Shaping a nanobody against an SRPBCC domain protein

The target is an SRPBCC domain-containing protein from an Actinomycetes bacterium. The site combines a helical stretch, the loops around it and the tail of the chain shown. The binder is a 124-residue nanobody whose three binding loops, CDR1 to CDR3, all meet this surface.

Target sequence: MHEVRHVTFTNELRFAKPRGEVFEAFLDTQKWFQVSYGQERLKEVVNERRVGGQIYEDWGDGMGKLYGTIGWWDPPAGFAQTSHQLGGGITLNHRYEFTEEDGETVLRHECSAFGPISEEMADGIRWHGSLETFAEQLSAWIERGEVVPPPEA

Starting nanobody: QVQLVESGGGLVQPGGSLRLSCAASGFTSRIFLMAWFRQAPGKEREGVSWLKGYNGKTTYVDSVKDRFTISRHNANNTVYLQMNMLKPEDTAIYYCAASPFDFLLDELDEFHYWGQGTQVTVSS

The two are predicted to dock like this:
Amino acid sequence: MHEVRHVTFTNELRFAKPRGEVFEAFLDTQKWFQVSYGQERLKEVVNERRVGGQIYEDWGDGMGKLYGTIGWWDPPAGFAQTSHQLGGGITLNHRYEFTEEDGETVLRHECSAFGPISEEMADGIRWHGSLETFAEQLSAWIERGEVVPPPEA
Amino acid sequence: QVQLVESGGGLVQPGGSLRLSCAASGFTSRIFLMAWFRQAPGKEREGVSWLKGYNGKTTYVDSVKDRFTISRHNANNTVYLQMNMLKPEDTAIYYCAASPFDFLLDELDEFHYWGQGTQVTVSS
């Protein structure tokens, strides 16, 4: 069992699109986040779009992987979710806020992870959880409607 | 269909070397964590070595440190385990495992893809 840690980070991305469009495009997770637990089993990523709604991978027949539960839902201003998808007593919290500045949409993301997290896991959580890791995929999808390959190391 | 196929096991004398291979195919996204596990007769399966895709970092269990080397050949999507200075206690079935996420715990229940295993026997 690893020592208990609180890992927090924030990032901010800007898009040359109206807030409502950015919000809706961001919710289409599979277009910019093409990493999944199910791989070829994945039918879709479902977002139930309400307080208490679930976000999960659907593999069919009730099988799948829960990403998290929505604790704040206020489109197009933002939403937040709490996740236990990493197991091991680790809780992830994600908060997404969308604002408009000078004709652009600013997406601010806050993430916190709490639990038995090794230093190595903390590094991985920061890399995989940061929206900047997917900046090219997000820009391609949100601004151009293009799906591009996931990031590589 | 995700598949991991191990090869390279066999019988070797103490002090000898073997190179295990794990060919990975059928992934819809890049595999980010590759690992080798082993299971000796009568024992629980244990982790041996890990290779993280996002930063290339390798880790090893203490008992094989400085004797085993994990590596990846991206052109053919193959992961290797070079095993040198083999000891009788290295005798086990060796398994390749994979996860699309590099920060999974090293417990068995965090890996969803496994190969069939290849036998390594170290004896005189």

Residues are numbered sequentially along each chain, without an antibody numbering scheme. All structures and effects on binding here are computed, and none is measured. Each mutant is made from, and compared with, the best design so far, called the parent.

The first mutant combines Phe32Trp in CDR1 with Gly53Asn and Tyr54Lys in CDR2. Phe32 rests on the target's Val35, Gly53 grazes its Ala153, and Tyr54 lies against Asp123, Gly124 and Trp127 in its helix, hydrogen-bonding to the first two. Predicted affinity falls, and the mutant cannot be placed reliably on the target. That leaves no contacts to interpret, and the starting design remains the parent.

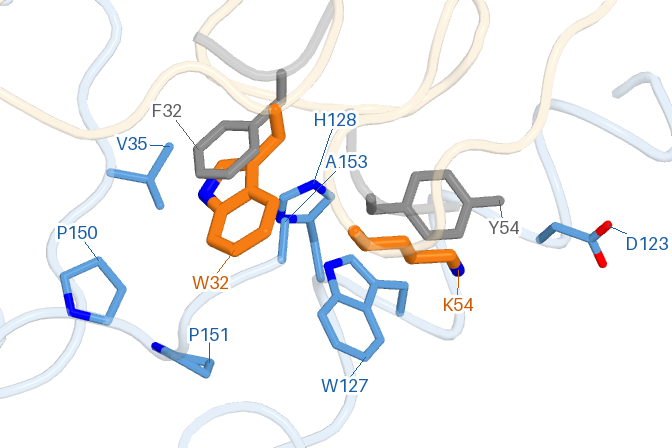
Tyr54Lys and Phe32Trp near target Val35, Asp123 and Trp127, with old side chains gray, new ones orange and target residues blue. The close-ups each come from a single predicted structure, whose polar contacts are dashed; some don't hold up in repeat predictions, and the text doesn't count them.

Next come Tyr54His and Thr59Ile in CDR2, with Phe103Ile in CDR3. Tyr54 sits on the target's helix, Thr59 hardly reaches its Glu120, and Phe103 fills a patch formed by its Leu86, Gly124, Ile125 and His128. The modelled interaction gets much stronger, and this mutant becomes the parent. In a shifted pose, His54 keeps the target's Asp123 and Trp127, Ile59 leans on Glu120, and Ile103 adds Met121 to the patch. A compact, branched side chain may suit this largely hydrophobic spot better than a ring, though the three substitutions share the credit.

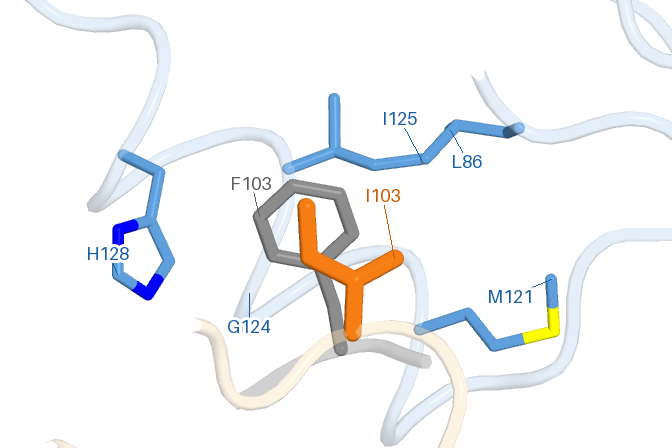
Phe103Ile among target Leu86, Met121, Gly124, Ile125 and His128.

Arg30Leu in CDR1 is then paired with Pro100Ile and Phe101Glu in CDR3. On the target, Arg30 touches Pro150, Pro100 touches Gln39, and Phe101 covers Val35, Ser36, Tyr37 and His128. This mutant is expected to be a weaker binder. Leu30 spreads along the target's tail and Ile100 moves onto Val35 through Tyr37, while Glu101 hydrogen-bonds to Tyr37 but leaves Val35 and Ser36. Putting a charge where a ring was sheltered may cost more than the new contacts return.

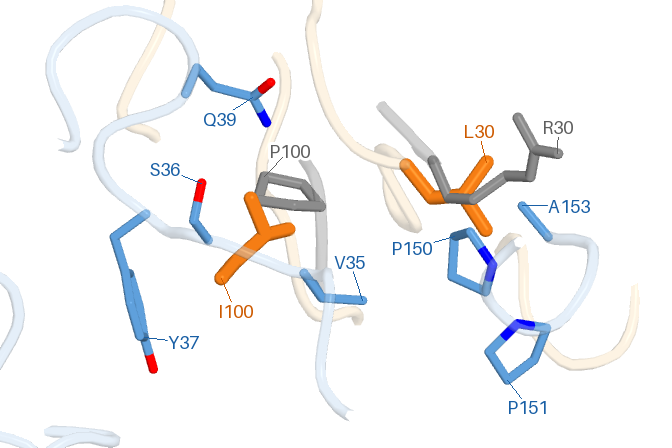
Arg30Leu and Pro100Ile beside target Val35, Tyr37, Gln39 and Pro150.

Phe101Leu and Asp102Tyr alter neighbors in CDR3. Phe101 spans the target's Val35 loop and His128, and Asp102 hydrogen-bonds to that histidine through both backbone and side chain. Predicted affinity drops sharply. Leu101 reaches only the target's Tyr37 and His128, and Tyr102 bonds to Asp123 and Gly124 instead of His128. The new bonds apparently do not make up for the old ones and the ring's reach.

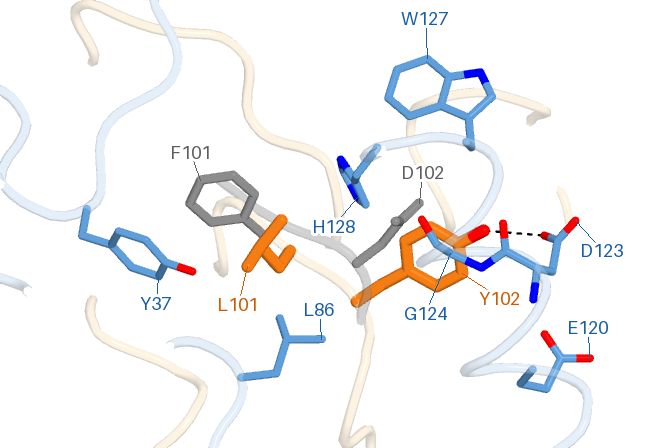
Asp102Tyr and Phe101Leu near target Tyr37, Asp123, Gly124 and His128.

Arg30Lys and Phe101Tyr are conservative substitutions, at the arginine touching target Pro150 and the ring lying over target Val35 and Tyr37. The pair comes out behind in the prediction. Lys30 adds a salt bridge with the target's Glu152, while Tyr101 keeps the old contacts, reaches Phe33 and hydrogen-bonds to the Val35 backbone. These added contacts do not explain the result.

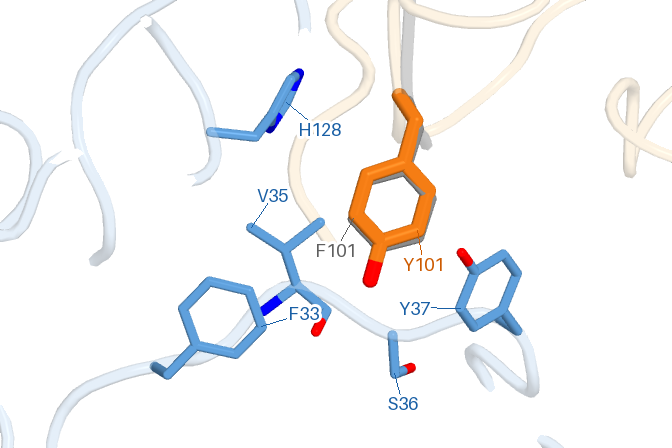
Phe101Tyr with target Phe33, Val35, Ser36, Tyr37 and His128.

The next mutant carries Ser29Asn in CDR1, plus Ile103Phe and Glu110Gln in CDR3. Ser29 hydrogen-bonds to target Gln39, Ile103 occupies the Leu86 patch, and Glu110 touches target Tyr37 and forms a salt bridge with Lys65. The modelled interaction gets much weaker. Asn29 only skims the surface, neutral Gln110 moves to the target's Leu86, and Phe103 touches the same residues as isoleucine. The lost hydrogen bond and salt bridge could matter as much as the ring.

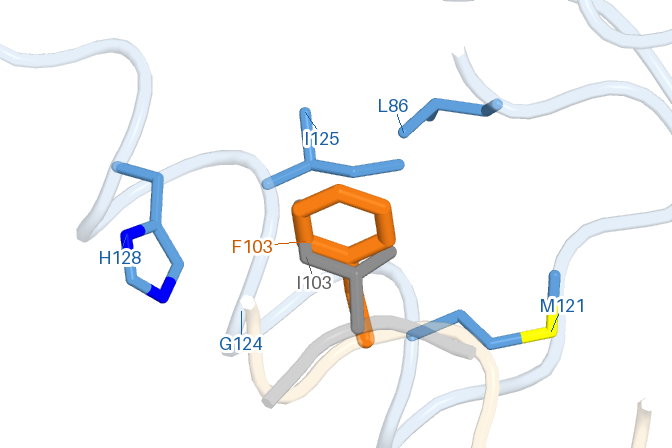
Ile103Phe against target Leu86, Met121, Ile125 and His128.

Thr28Ser, Pro100Val and Asp102Trp follow. Thr28, in CDR1, brushes target Glu40, Pro100 rests on target Gln39, and Asp102 bonds to target His128. Together they are predicted to weaken binding greatly. Ser28 makes no lasting contact, Val100 adds the target's Val35, and Trp102 lies along its helix without the His128 hydrogen bonds. Bulk seems a poor replacement for that polar pairing.

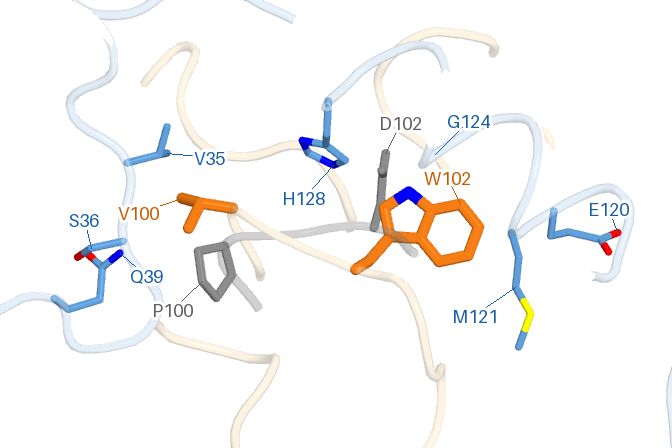
Asp102Trp and Pro100Val near target Val35, Gln39, Gly124 and His128.

Asp102Pro, Leu104Arg and Tyr113Met all fall in CDR3. Asp102 holds target His128, Leu104 touches target Leu86, and Tyr113 lies on target Gln39 and hydrogen-bonds to Glu40. The mutant lands far behind in the prediction. The pose shifts, Arg104 bonds to the target's Leu86 backbone, Met113 keeps only Gln39, and the binder's Ile103 leaves Leu86. Proline has neither a backbone NH nor a polar side chain, and the His128 bonds vanish again, a likely part of the cost.

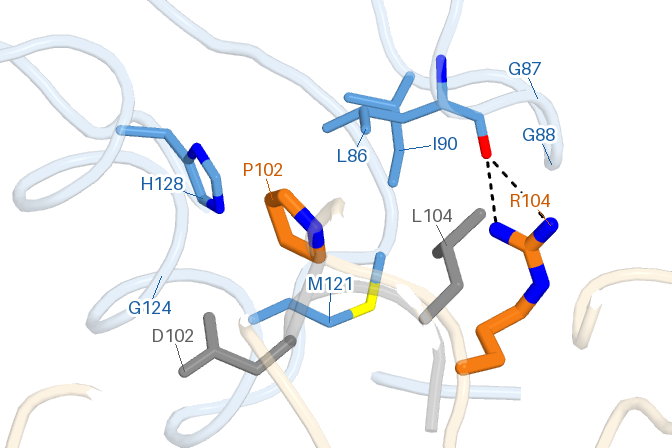
Asp102Pro and Leu104Arg near target Leu86, Met121 and His128.

Arg30Gln and Tyr113Gly replace the arginine on target Pro150 and the tyrosine on target Gln39 and Glu40. Predicted affinity rises, making this the new parent. Gln30 stays on Pro150, Gly113 has no persistent contact, and the binder's Pro100 now meets target Ser36. The tyrosine's contacts appear dispensable. Removing it might let CDR3 settle differently, but the contacts offer no clear explanation.

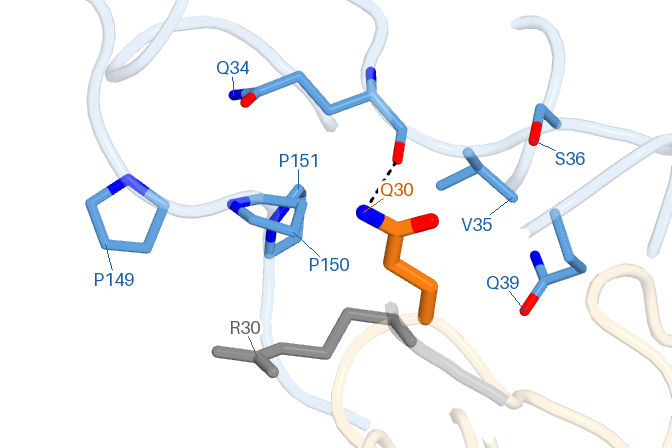
Arg30Gln beside target Gln34, Pro150 and Pro151.

Gly53Ile is tried with Ile103Phe. Gly53 just reaches target Ala153, while Ile103 sits between the target's Leu86 and its helix. This mutant is expected to bind far more weakly. Ile53 presses on Ala153, Phe103 misses target Ile125, and the binder's His54 and Asn55 lose their hydrogen bonds to target Asp123. Extra bulk at either position may unseat CDR2.

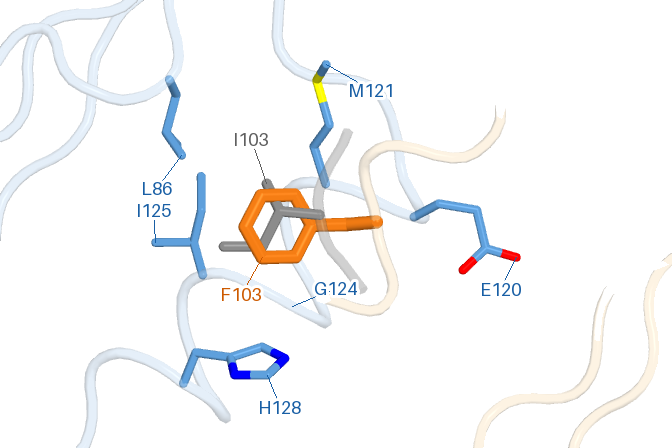
Ile103Phe with target Leu86, Met121, Gly124, Ile125 and His128.

Gly53Ile appears again, now with His54Tyr. The glycine is close to target Ala153, and the histidine bonds to target Asp123 and rests on Trp127. The modelled interaction weakens markedly. Tyr54 keeps both contacts and Ile53 meets Ala153, but the binder's Asn55 again loses Asp123. The shared isoleucine is a suspect, perhaps because this loop needs glycine's flexibility, although both mutants also undo an earlier substitution.

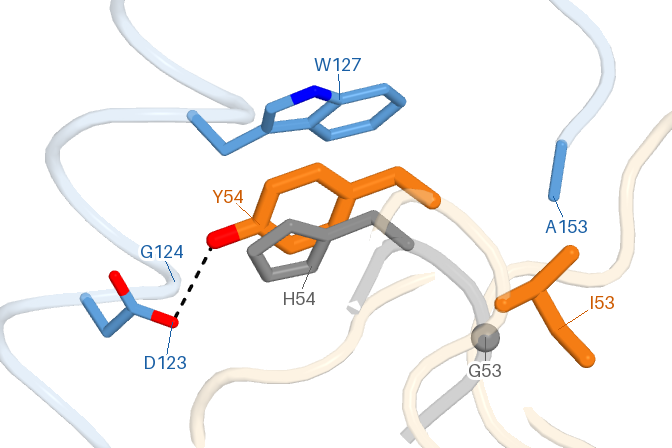
His54Tyr and Gly53Ile near target Asp123, Trp127 and Ala153.

Phe27Met and Phe101Arg replace two rings. Phe27, in CDR1, grazes target Gln39, and Phe101 now touches target Phe33, Val35, Tyr37 and His128. Predicted affinity falls. Met27 stays peripheral, while Arg101 hydrogen-bonds to the target's Gln85 but gives up Phe33 and Val35. A charged side chain probably fits this hydrophobic surface less well.

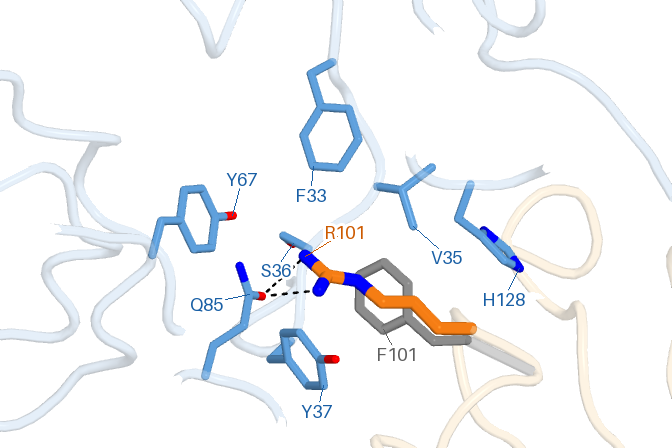
Phe101Arg among target Phe33, Val35, Tyr37, Gln85 and His128.

Another mutant brings together Ile31Tyr, Ile103His and His112Tyr. Ile31, in CDR1, lightly touches target Gln39 and Ala153, Ile103 fills the Leu86 patch, and His112, in CDR3, bonds to the target's Tyr37 backbone and touches Gln39. The set is predicted to weaken binding severely, and no dependable arrangement of the complex emerges. A polar ring in the hydrophobic patch is one possible cause.

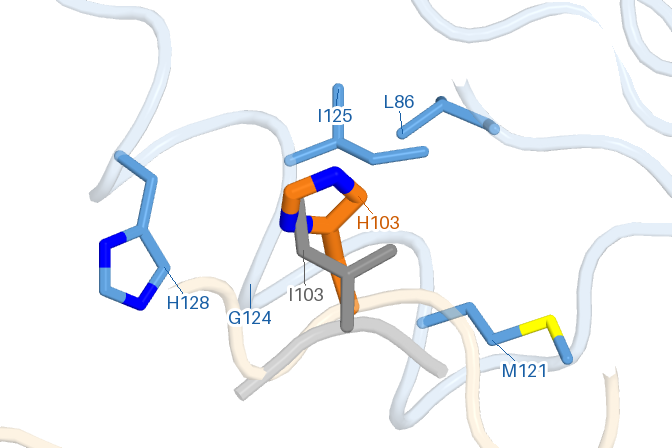
Ile103His with target Leu86, Met121, Ile125 and His128.

Lys52Asn in CDR2 joins Ile103Arg and Leu104Ile. Lys52 forms a salt bridge with target Asp123 and bonds to the Glu120 backbone, while Ile103 and Leu104 both touch target Leu86. The mutant comes out far behind in the prediction, with its position on the target uncertain. Removing a positive charge from an acidic surface and adding one to a hydrophobic patch could each hurt.

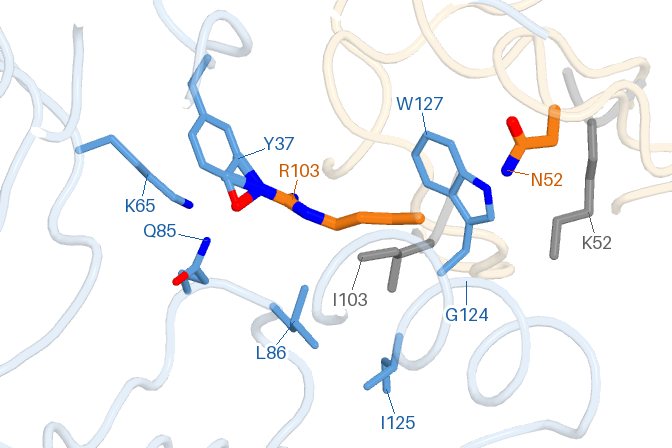
Ile103Arg and Lys52Asn near target Leu86, Gly124, Ile125 and Trp127.

Ile31Glu, Phe32Arg and Glu110Gln come next. Ile31 is at the edge of the interface, Phe32 touches target Val35, His128 and Ala153, and Glu110 lies on target Tyr37. A much weaker binder is expected. The pose moves, Glu31 meets target Pro151, and neither Arg32 nor Gln110 keeps a stable contact. The binder's Asp102 also loses a bond to target His128, so the ring at 32 may help steady the wider interface.

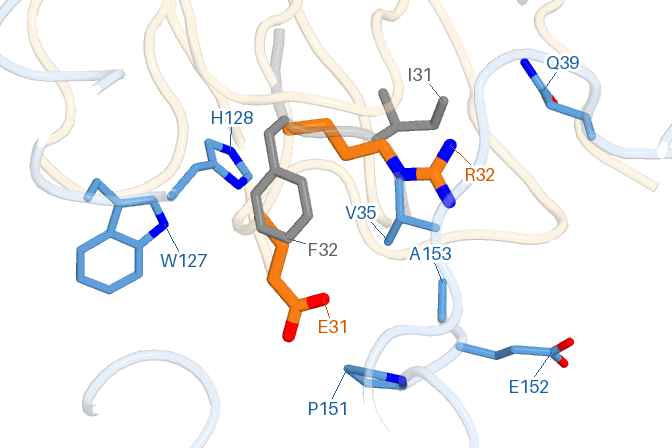
Phe32Arg and Ile31Glu near target Val35, His128, Pro151 and Ala153.

Gly53Asp, Phe101Ser and Ile103Val change the glycine near target Ala153, the ring on target Val35 and Tyr37, and the isoleucine in the Leu86 patch. The modelled interaction gets weaker. Asp53 finds no regular partner, Ser101 scarcely reaches the target, and Val103 keeps the patch except for His128. The smaller CDR3 side chains probably leave hydrophobic surface uncovered.

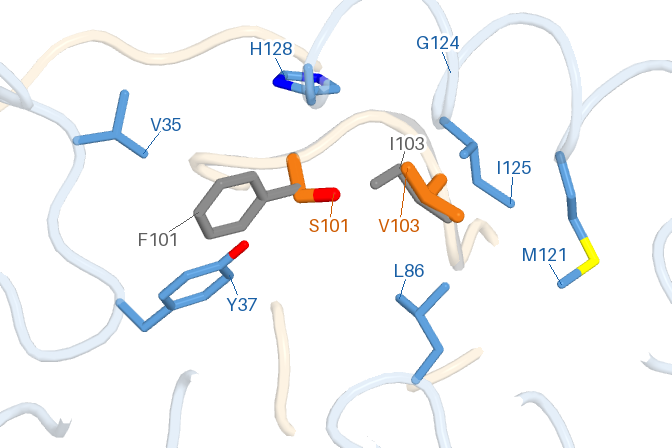
Ile103Val and Phe101Ser near target Tyr37, Leu86, Ile125 and His128.

Lys57Gly and Pro100Phe replace a CDR2 lysine salt-bridged to target Glu120 and the proline on target Ser36. They are predicted to weaken binding. Gly57 loses touch with the target, Phe100 moves to its Val35 and Gln39, and the binder's His112 loses its bond to target Tyr37. The missing charge pair or the loss of proline's rigidity could be responsible.

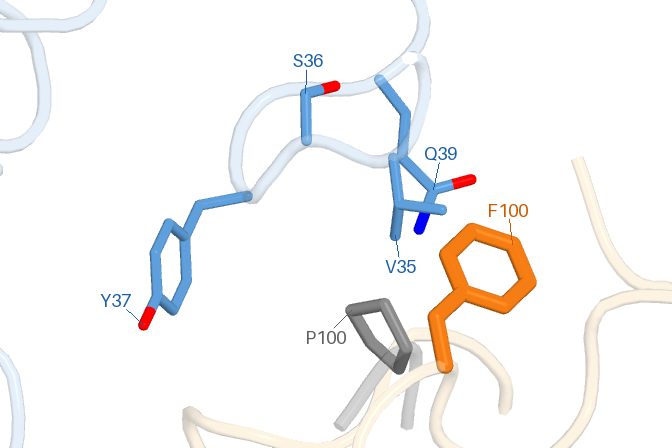
Pro100Phe beside target Val35, Ser36, Tyr37 and Gln39.

Ile31Val and Phe32Tyr adjust neighbors in CDR1. Ile31 skims target Gln39 and Ala153, and Phe32 contacts target Val35, His128 and Ala153. Predicted affinity rises, and both substitutions are kept. Val31 stays marginal, while Tyr32 retains the ring's contacts, adds the target's Trp127 and Pro151, and hydrogen-bonds to the Pro151 backbone. The binder's Thr28 also bonds to target Gln39. Tyrosine's grip on the tail is the likelier reason, though it is not tested alone.

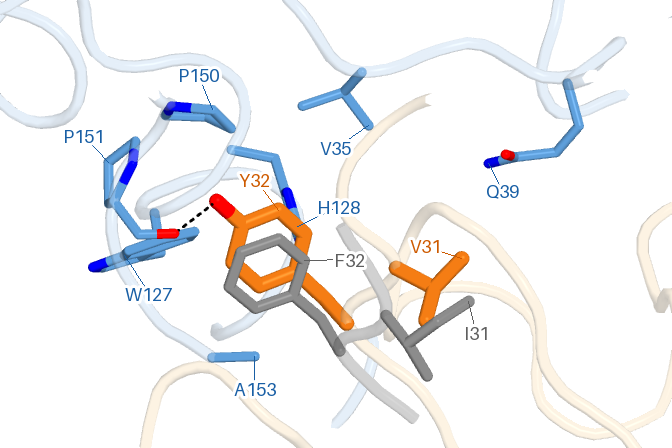
Phe32Tyr and Ile31Val near target Val35, Trp127, His128, Pro151 and Ala153.

That mutant is the best design overall, far ahead of the start in the prediction and with a confidently modelled interface. It carries Arg30Gln, Ile31Val, Phe32Tyr, Tyr54His, Thr59Ile, Phe103Ile and Tyr113Gly.

Final nanobody: QVQLVESGGGLVQPGGSLRLSCAASGFTSQVYLMAWFRQAPGKEREGVSWLKGHNGKTIYVDSVKDRFTISRHNANNTVYLQMNMLKPEDTAIYYCAASPFDILLDELDEFHGWGQGTQVTVSS

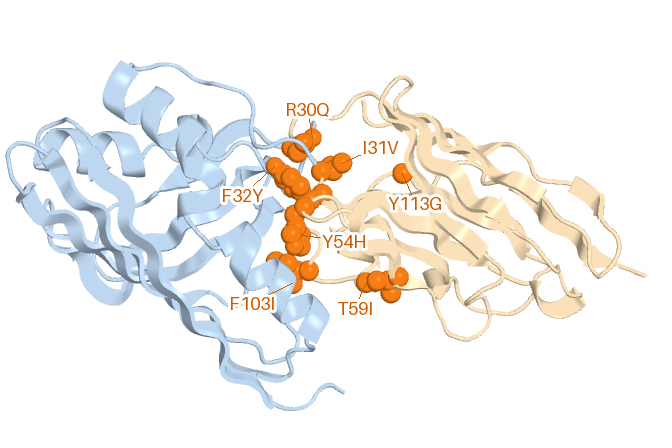
The final complex, with the target pale blue, the binder pale orange and side chains that differ from the start as orange spheres.

Every mutant changes several residues, so preferences at single positions are inferences. In CDR3, the predictions favor phenylalanine at 101 over the target's Val35 and Tyr37, aspartate at 102 to hydrogen-bond with its His128, and isoleucine at 103 among its Leu86, Met121 and Ile125. Around that core they favor keeping Pro100, Leu104, Glu110 and His112, while 113 needs no side chain.

In CDR2, they favor lysines at 52 and 57 facing the target's acidic Glu120 and Asp123, histidine at 54 and asparagine at 55 bonding to Asp123, isoleucine at 59 and glycine at 53. In CDR1, they favor small hydroxyl side chains at 28 and 29 for the target's Gln39, and glutamine at 30 and tyrosine at 32 against its tail. They argue against charge at 32, 101 or 103, a ring at 103, any side chain tried at 53, and trading the His128 hydrogen bonds for a larger area of contact.